A glutamate stood on a helix of our target, a bacterial VOC domain-containing protein, with positive side chains from a nanobody gathered around it. That was the setting for a series of edits to the nanobody. All the structures and binding effects here were computed, not measured, and may be mistaken.

Here was the target: MTPAALLVHVPDVEAGLDWYQKAFPMAELVYLPDYDFTLLRLGDFVIELVQADAKVSNGKSGTVLYWLTDNLQTRIEELCALGAKLYRGPLDIEDGMIMLQLEDPFGNLIGLRGRKK

And here was the starting binder: QVQLQESGGGLVQAGGSLRLSCAASGRTSDLKRVGWFRKAPGKEREFVAAIRLRGGVIYYADSVKGRFAFSRDNAKNTVYLQMNSLKPEDTAVYYCVAASESSSRMAGEEYYNYWGQGTQVTVSS

Folding the sequences together gives this model.
């Protein structure tokens, strides 16, 4: 099995697409006319911004996706400049690594991992 | 409430060009998307193009991609559809549309709650 997609539930899809495009500029914004759907593509992996509703909502519980980066401090600064906020950590982990969680402007969590430097 | 007024339709020969305009008035600050649909005789309404106003990203139906160009003038609350390389199959009534609610989807008429009266485009061979 191979990871294929992350679904991010947001109260406003327009704002969600705009923010995530800026937060992850390496991802390609793709419109699929046959499915009438817009997603962010990272190679074989995709991020889908979907409308939160009463059954599935944005939030901080359950699963958090962690991103590995060689430029941890730079990525933290960039995401916070876009309106993300430190939610948890930083926490030292094995092999000189740090992990932390940022809260996006919609109340979802983004995990980051990288070396302290 | 939002009012949409189209203009710029007409008769043109195949291979020609037309530019449609849509002026929006009323509570336009609540709008999230603006776009164009068309209705050809004997066919259902078809998505043509739209912009997500936040971010400014423009989306096209495959049938018009590369030939039509969507643009906007925020100072005039106006959007445009530049239609080039027109074909007889482009003959339709073109509707300016707008939405005040967010949606992951764009190509269904149900995702737009404001509609203009329409402007006729006729492409002769």
């Amino acid at each position: 099995m191979t990871p294929a997609a992350l679904l991010v539930h947001v109260p406003d899809v327009e704002a969600g697409l705009d923010w995530y495009q800026k937060a992850f500029p390496m991802a390609e914004l793709v419109y699929l006319p046959d499915y009438d759907f817009t997603l962010l593509r990272l190679g074989d992996f995709v991020i889908e911004l979907v409308q939160a509703d009463a059954k599935v909502s944005n939030g901080k519980s359950g699963t958090v996706l962690y991103w590995l980066t060689d430029n941890l401090q730079t990525r933290i600064e960039e995401l916070c400049a876009l309106g993300a906020k430190l939610y948890r950590g930083p926490l030292d982990i094995e092999d000189g690594m740090i992990m932390l969680q940022l809260e996006d402007p919609f109340g979802n969590l983004i995990g980051l991992r990288g070396r302290k430097k | 409430q939002v009012q949409l007024q189209e203009s710029g339709g007409g008769l043109v020969q195949a291979g020609g060009s037309l530019r449609l305009s849509c002026a929006a008035s009323g509570r336009t600050s609540d709008l999230k998307r603006v776009g164009w649909f068309r209705k050809a005789p004997g066919k259902e309404r078809e998505f043509v193009a739209a912009i997500r106003l936040r971010g400014g990203v423009i989306y096209y139906a495959d049938s018009v991609k590369g030939r039509f160009a969507f643009s906007r003038d925020n100072a005039k609350n106006t959007v445009y559809l530049q239609m080039n390389s027109l074909k007889p199959e482009d003959t339709a009534v073109y509707y300016c549309v707008a939405a005040s609610e967010s949606s992951s989807r764009m190509a269904g008429e149900e995702y737009y709650n404001y509609w203009g009266q329409g402007t006729q485009v006729t492409v002769s061979s």

With each chain numbered sequentially, not by an antibody scheme, that glutamate was the target's E14. It formed salt bridges with the binder's R33 in CDR1 and R52 in CDR2, while the binder's K32 paired with the target's D12. CDR2 also lay against the target's L29 and Y31, and CDR3 ran along the strand carrying D36 and F37.

We began with R33Y/S102Y, and once it was in the sequence, predicted affinity was far lower. The binder's R33 had paired with E14, and S102, in CDR3, had rested on the target's D12 and hydrogen-bonded to Q51. The variant could not be placed reliably on the target. Lost charge or added bulk might have been responsible, but this design could not separate them.

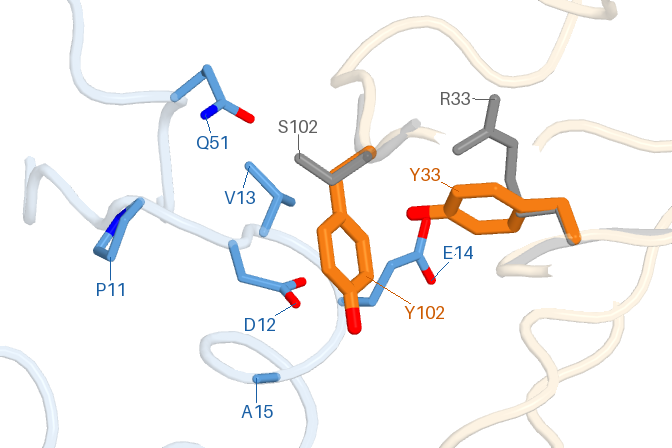
R33Y/S102Y laid onto the earlier design's pose, with old side chains gray, new ones orange, and target residues including D12, E14 and Q51 blue. In every panel, a dashed line is a polar contact in that particular model; a bond that most other predictions lack is treated as absent in the text.

Once S104N was introduced into the starting CDR3, the nanobody became a tighter binder in the prediction. Serine had leaned on the target's F37. Asparagine also reached V13 and T38 and hydrogen-bonded to the backbone of T38 and L49, with a main-chain bond to T38 as well. Its amide probably suited the exposed backbone of these strands. S104N was carried forward.

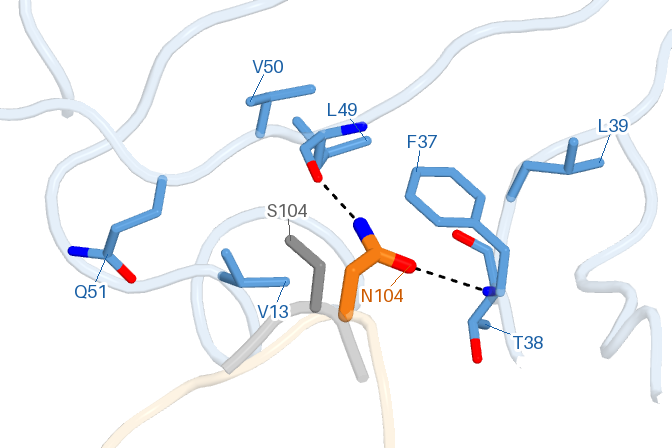
S104N among the target's V13, F37, T38 and L49.

When that binder underwent S102M, its complex was expected to form far less readily. Serine had sat against the target's D12 and V13, hydrogen-bonding to Q51 and the V13 backbone. With methionine, as in the design with tyrosine here, no dependable binding arrangement emerged, suggesting a need for something small and polar.

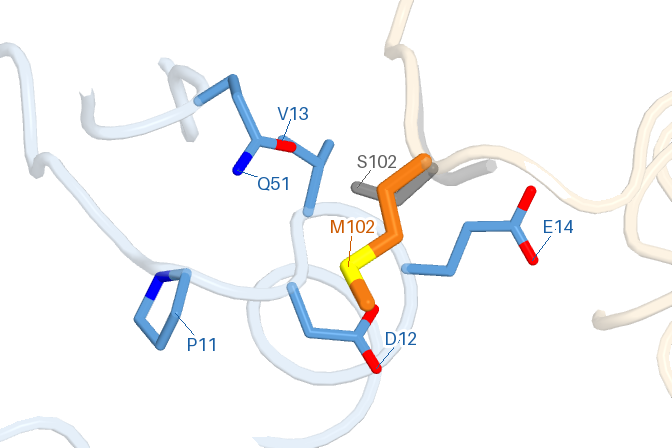
S102M beside the target's D12, V13 and Q51.

For G55I, in CDR2, the predicted effect on binding was favorable. Glycine had only grazed the target's D18, whereas isoleucine settled against both L17 and D18, plausibly covering nonpolar surface on the helix. The binder's R52 and R105 lost hydrogen bonds to T38 and the Y35 backbone, respectively, yet G55I joined S104N in the best design so far.

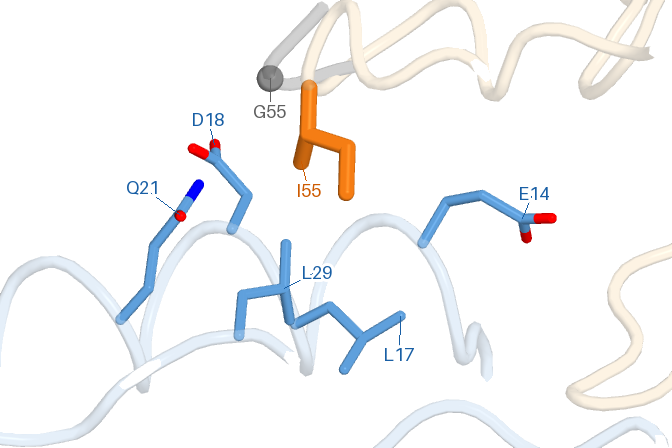
G55I near the target's L17, D18 and L29.

As a variant of that design, V57R was modelled as an about equally effective binder. Arginine lay against the target's L29 as valine had, so the added charge in CDR2 found no evident partner. Valine stayed.

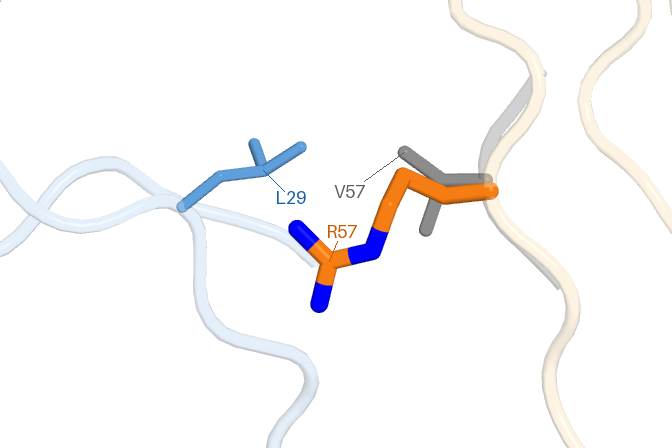
V57R next to the target's L29.

With Y111F in the sequence, predicted affinity was essentially unchanged. Either ring at this CDR3 position merely brushed the target's D36, so the hydroxyl seemed to matter little. The edit was not kept.

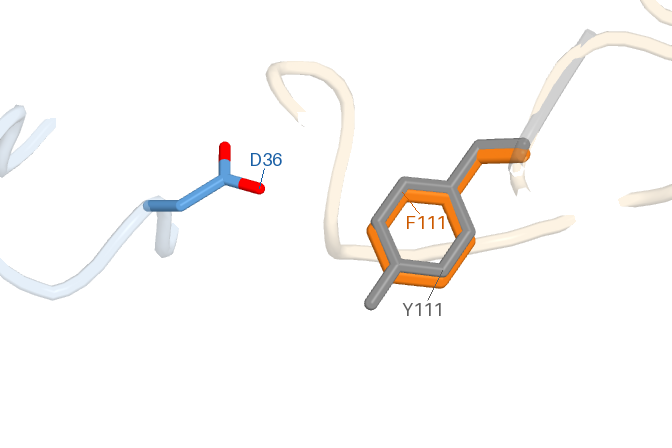
Y111F next to the target's D36.

Once N104S restored the original serine, the nanobody was predicted to become a weaker binder. Serine hydrogen-bonded to the target's Q51 backbone, but gave up asparagine's packing and its bonds to the T38 and L49 backbone. So the preference for asparagine held with I55 present too.

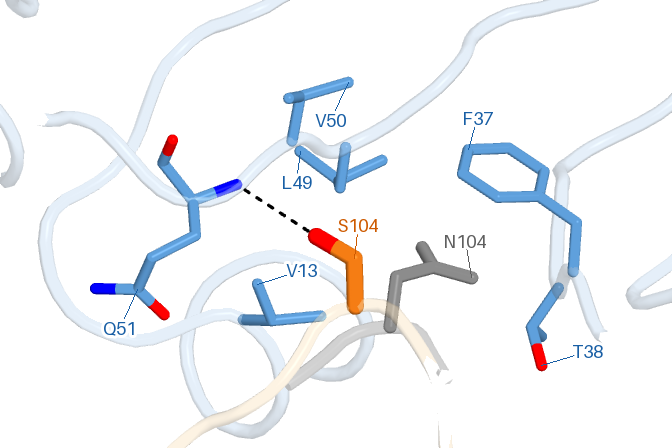
N104S with the target's T38, L49 and Q51.

When the binder underwent N104V instead, the complex was expected to form less readily than with asparagine. Valine still touched the target's V13 and F37, but its side chain could not make hydrogen bonds. Packing alone apparently was not enough.

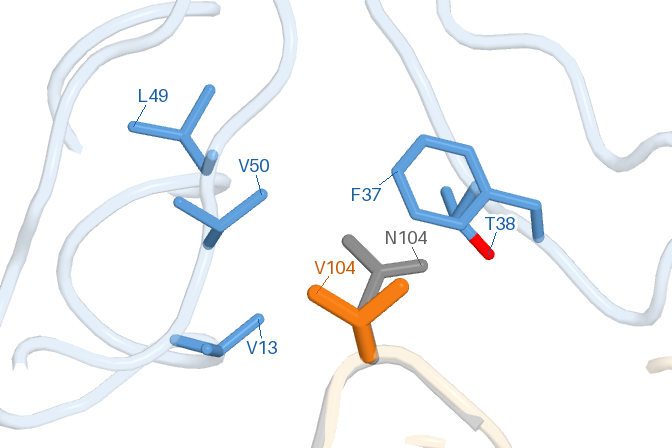
N104V with the target's V13, F37 and T38.

A107T, in CDR3, had no clear effect on computed binding. Threonine kept the main-chain hydrogen bond to the target's D36 and added a bond through its hydroxyl, while the binder's N104 shifted from V13 toward V50 and Q51. An extra hydrogen bond brought no net gain, and alanine stayed.

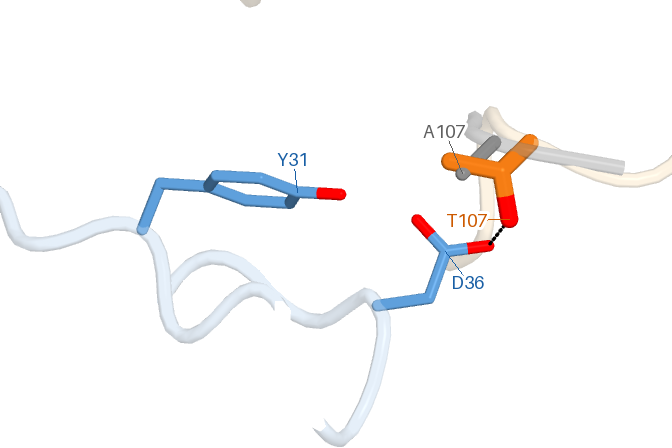
A107T near the target's Y31 and D36.

As a variant of the best design so far, N104M was a far weaker binder in the prediction. Methionine touched the target's V50, but lost asparagine's contacts with V13, F37, T38 and L49. It was probably too long for this spot, as well as lacking the amide.

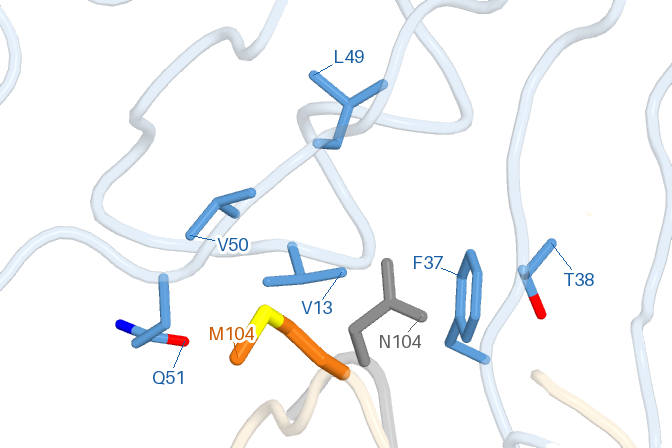
N104M with the target's F37, T38, L49 and V50.

Once N104T was in the sequence, predicted affinity was lower than with asparagine. Threonine met the target's F37 and, like serine, bonded to the Q51 backbone. A short hydroxyl side chain seemed unable to replace an amide linking T38 and L49, and N104 remained.

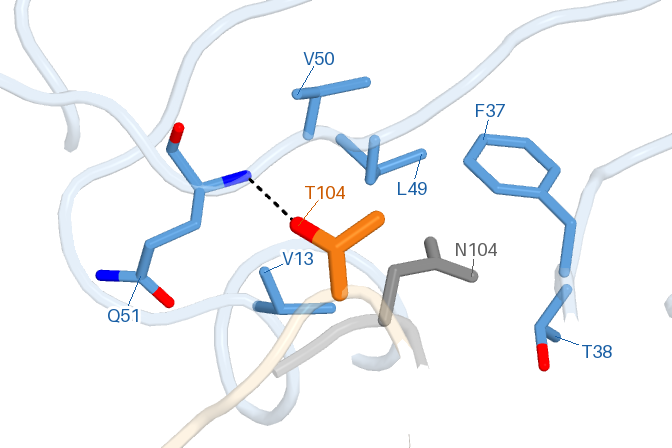
N104T with the target's F37, T38, L49 and Q51.

With K32Q introduced in CDR1, the modelled binder became weaker. Glutamine still rested on the target's E14 but, being neutral, lost the salt bridge to D12. The bridge from the binder's R54 to D18 also went, and its S102 changed hydrogen-bond partners. Positive charge likely mattered along this acidic stretch.

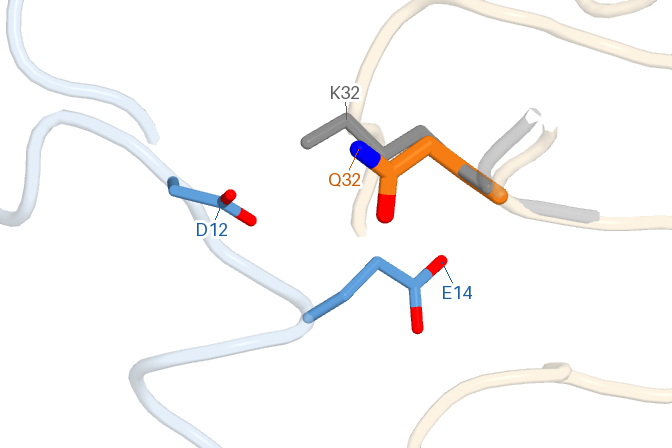
K32Q beside the target's D12 and E14.

When the binder underwent Y59R, in CDR2, its complex was expected to form less readily. Arginine still met the target's Y31, but perhaps fitted it less well than an aromatic ring. Elsewhere, the binder's R52 lost its packing against L17, and A107 its packing against D36.

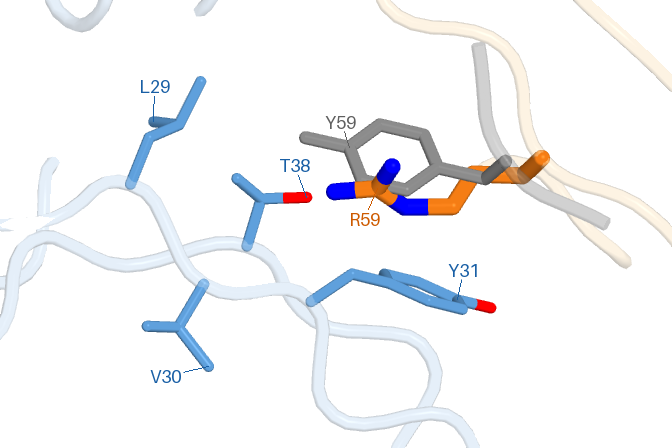
Y59R near the target's L29, Y31 and T38.

For A107K, the predicted effect was roughly neutral. Lysine added a hydrogen bond to the target's P33 backbone and kept the main-chain bond to D36. That bond was available to alanine, threonine and lysine alike, which may explain the tolerance here. The best design so far still carried just G55I/S104N.

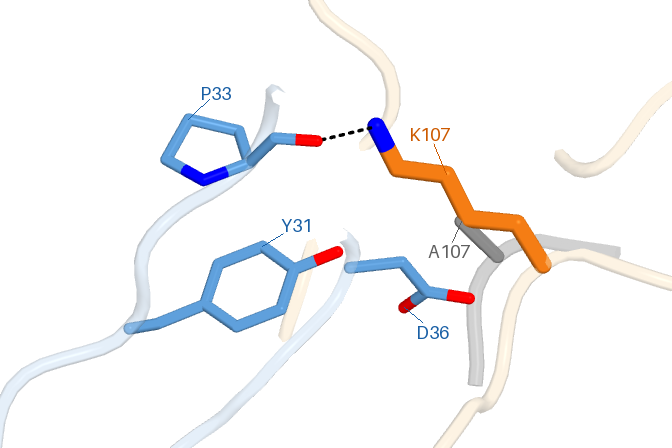
A107K near the target's Y31, P33 and D36.

As a variant of that design, V57R/M106H was predicted to be a stronger binder. R57 stayed against the target's L29 and now hydrogen-bonded to its backbone. In CDR3, histidine preserved methionine's contact with Y31 and its main-chain bond to D36. The binder's I55 also reached L29, and N104 regained a main-chain bond to T38. V57R alone had changed little, and M106H was never tried alone, so the gain could have come from histidine or from the combination. Both edits were carried forward.

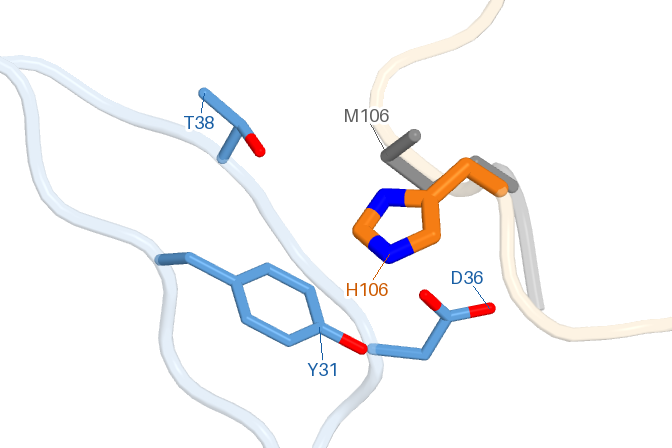
M106H with the target's Y31, D36 and T38.

Once S103F was added to that sequence, predicted affinity was lower. Serine and phenylalanine at this CDR3 position both only skimmed the target's V13 and E14, so the contacts did not explain the loss.

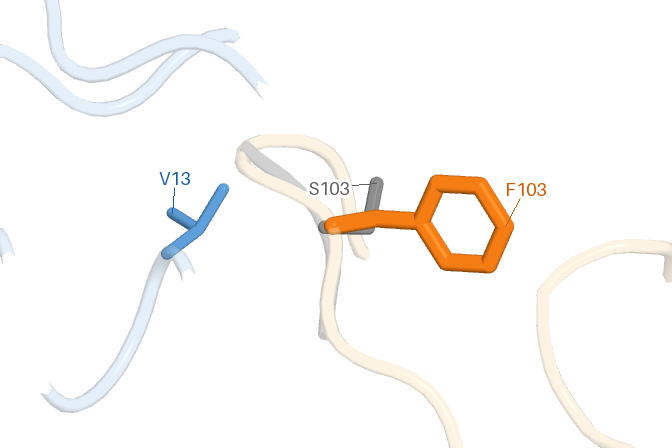
S103F next to the target's V13.

Once I55W was introduced, the nanobody became a weaker binder in the model. Tryptophan kept isoleucine's contacts with the target's L17, D18 and L29 and reached E14 too. But the binder's R52 and R57 lost packing against E14 and L29, respectively, and Y59 lost a hydrogen bond to T38. The large ring may have displaced its neighbors.

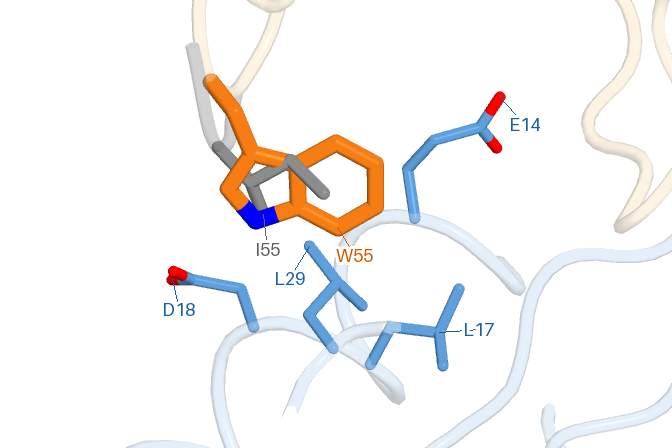
I55W among the target's E14, L17, D18 and L29.

When the binder underwent Y59T, the complex was expected to form less readily. Threonine still touched the target's Y31 but lost tyrosine's hydrogen bond to T38. Taken with the arginine result, this suggested that tyrosine's ring and reach suited the position.

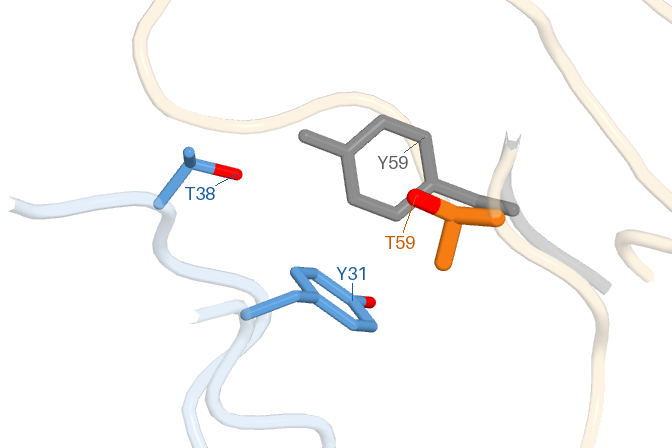
Y59T beside the target's Y31 and T38.

The best design overall therefore carried G55I/V57R/S104N/M106H. It was predicted to bind far better than the start, and its interface was modelled with confidence.

This was its sequence: QVQLQESGGGLVQAGGSLRLSCAASGRTSDLKRVGWFRKAPGKEREFVAAIRLRIGRIYYADSVKGRFAFSRDNAKNTVYLQMNSLKPEDTAVYYCVAASESSNRHAGEEYYNYWGQGTQVTVSS

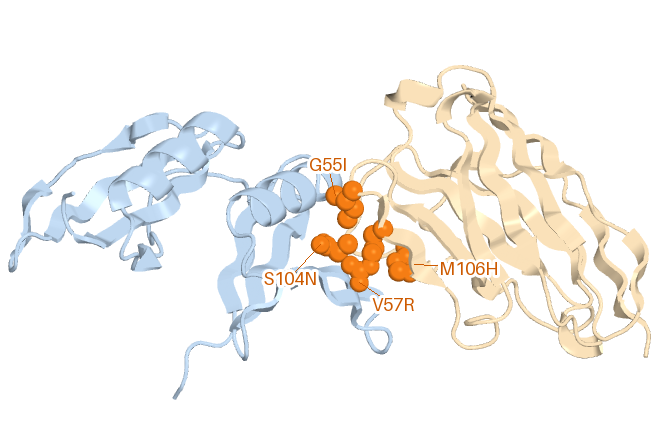
The whole final complex, with the target pale blue, the binder pale orange, and side chains that differ from the start as orange spheres.

So what did this target want? The predictions favored positive charge facing its acidic D12, E14 and D18, supplied by the binder's K32, R33, R52 and R54. In CDR2, they favored a medium-sized hydrophobic residue at 55 against the target's L17 and L29, and tyrosine at 59 against Y31 and T38. In CDR3, they favored a small, polar serine at 102 and an asparagine at 104 to bond with the target's T38 and L49 backbone. Arginine at 57 and histidine at 106 were favored together, and the binder's main chain at 106 and 107 held the target's D36.

Binder positions 107 and 111 tolerated the edits tried. What the predictions argued against was removing the charge at 32, adding bulk at 102 or 103, enlarging 55 to tryptophan, or giving up the tyrosine at 59 or the amide at 104.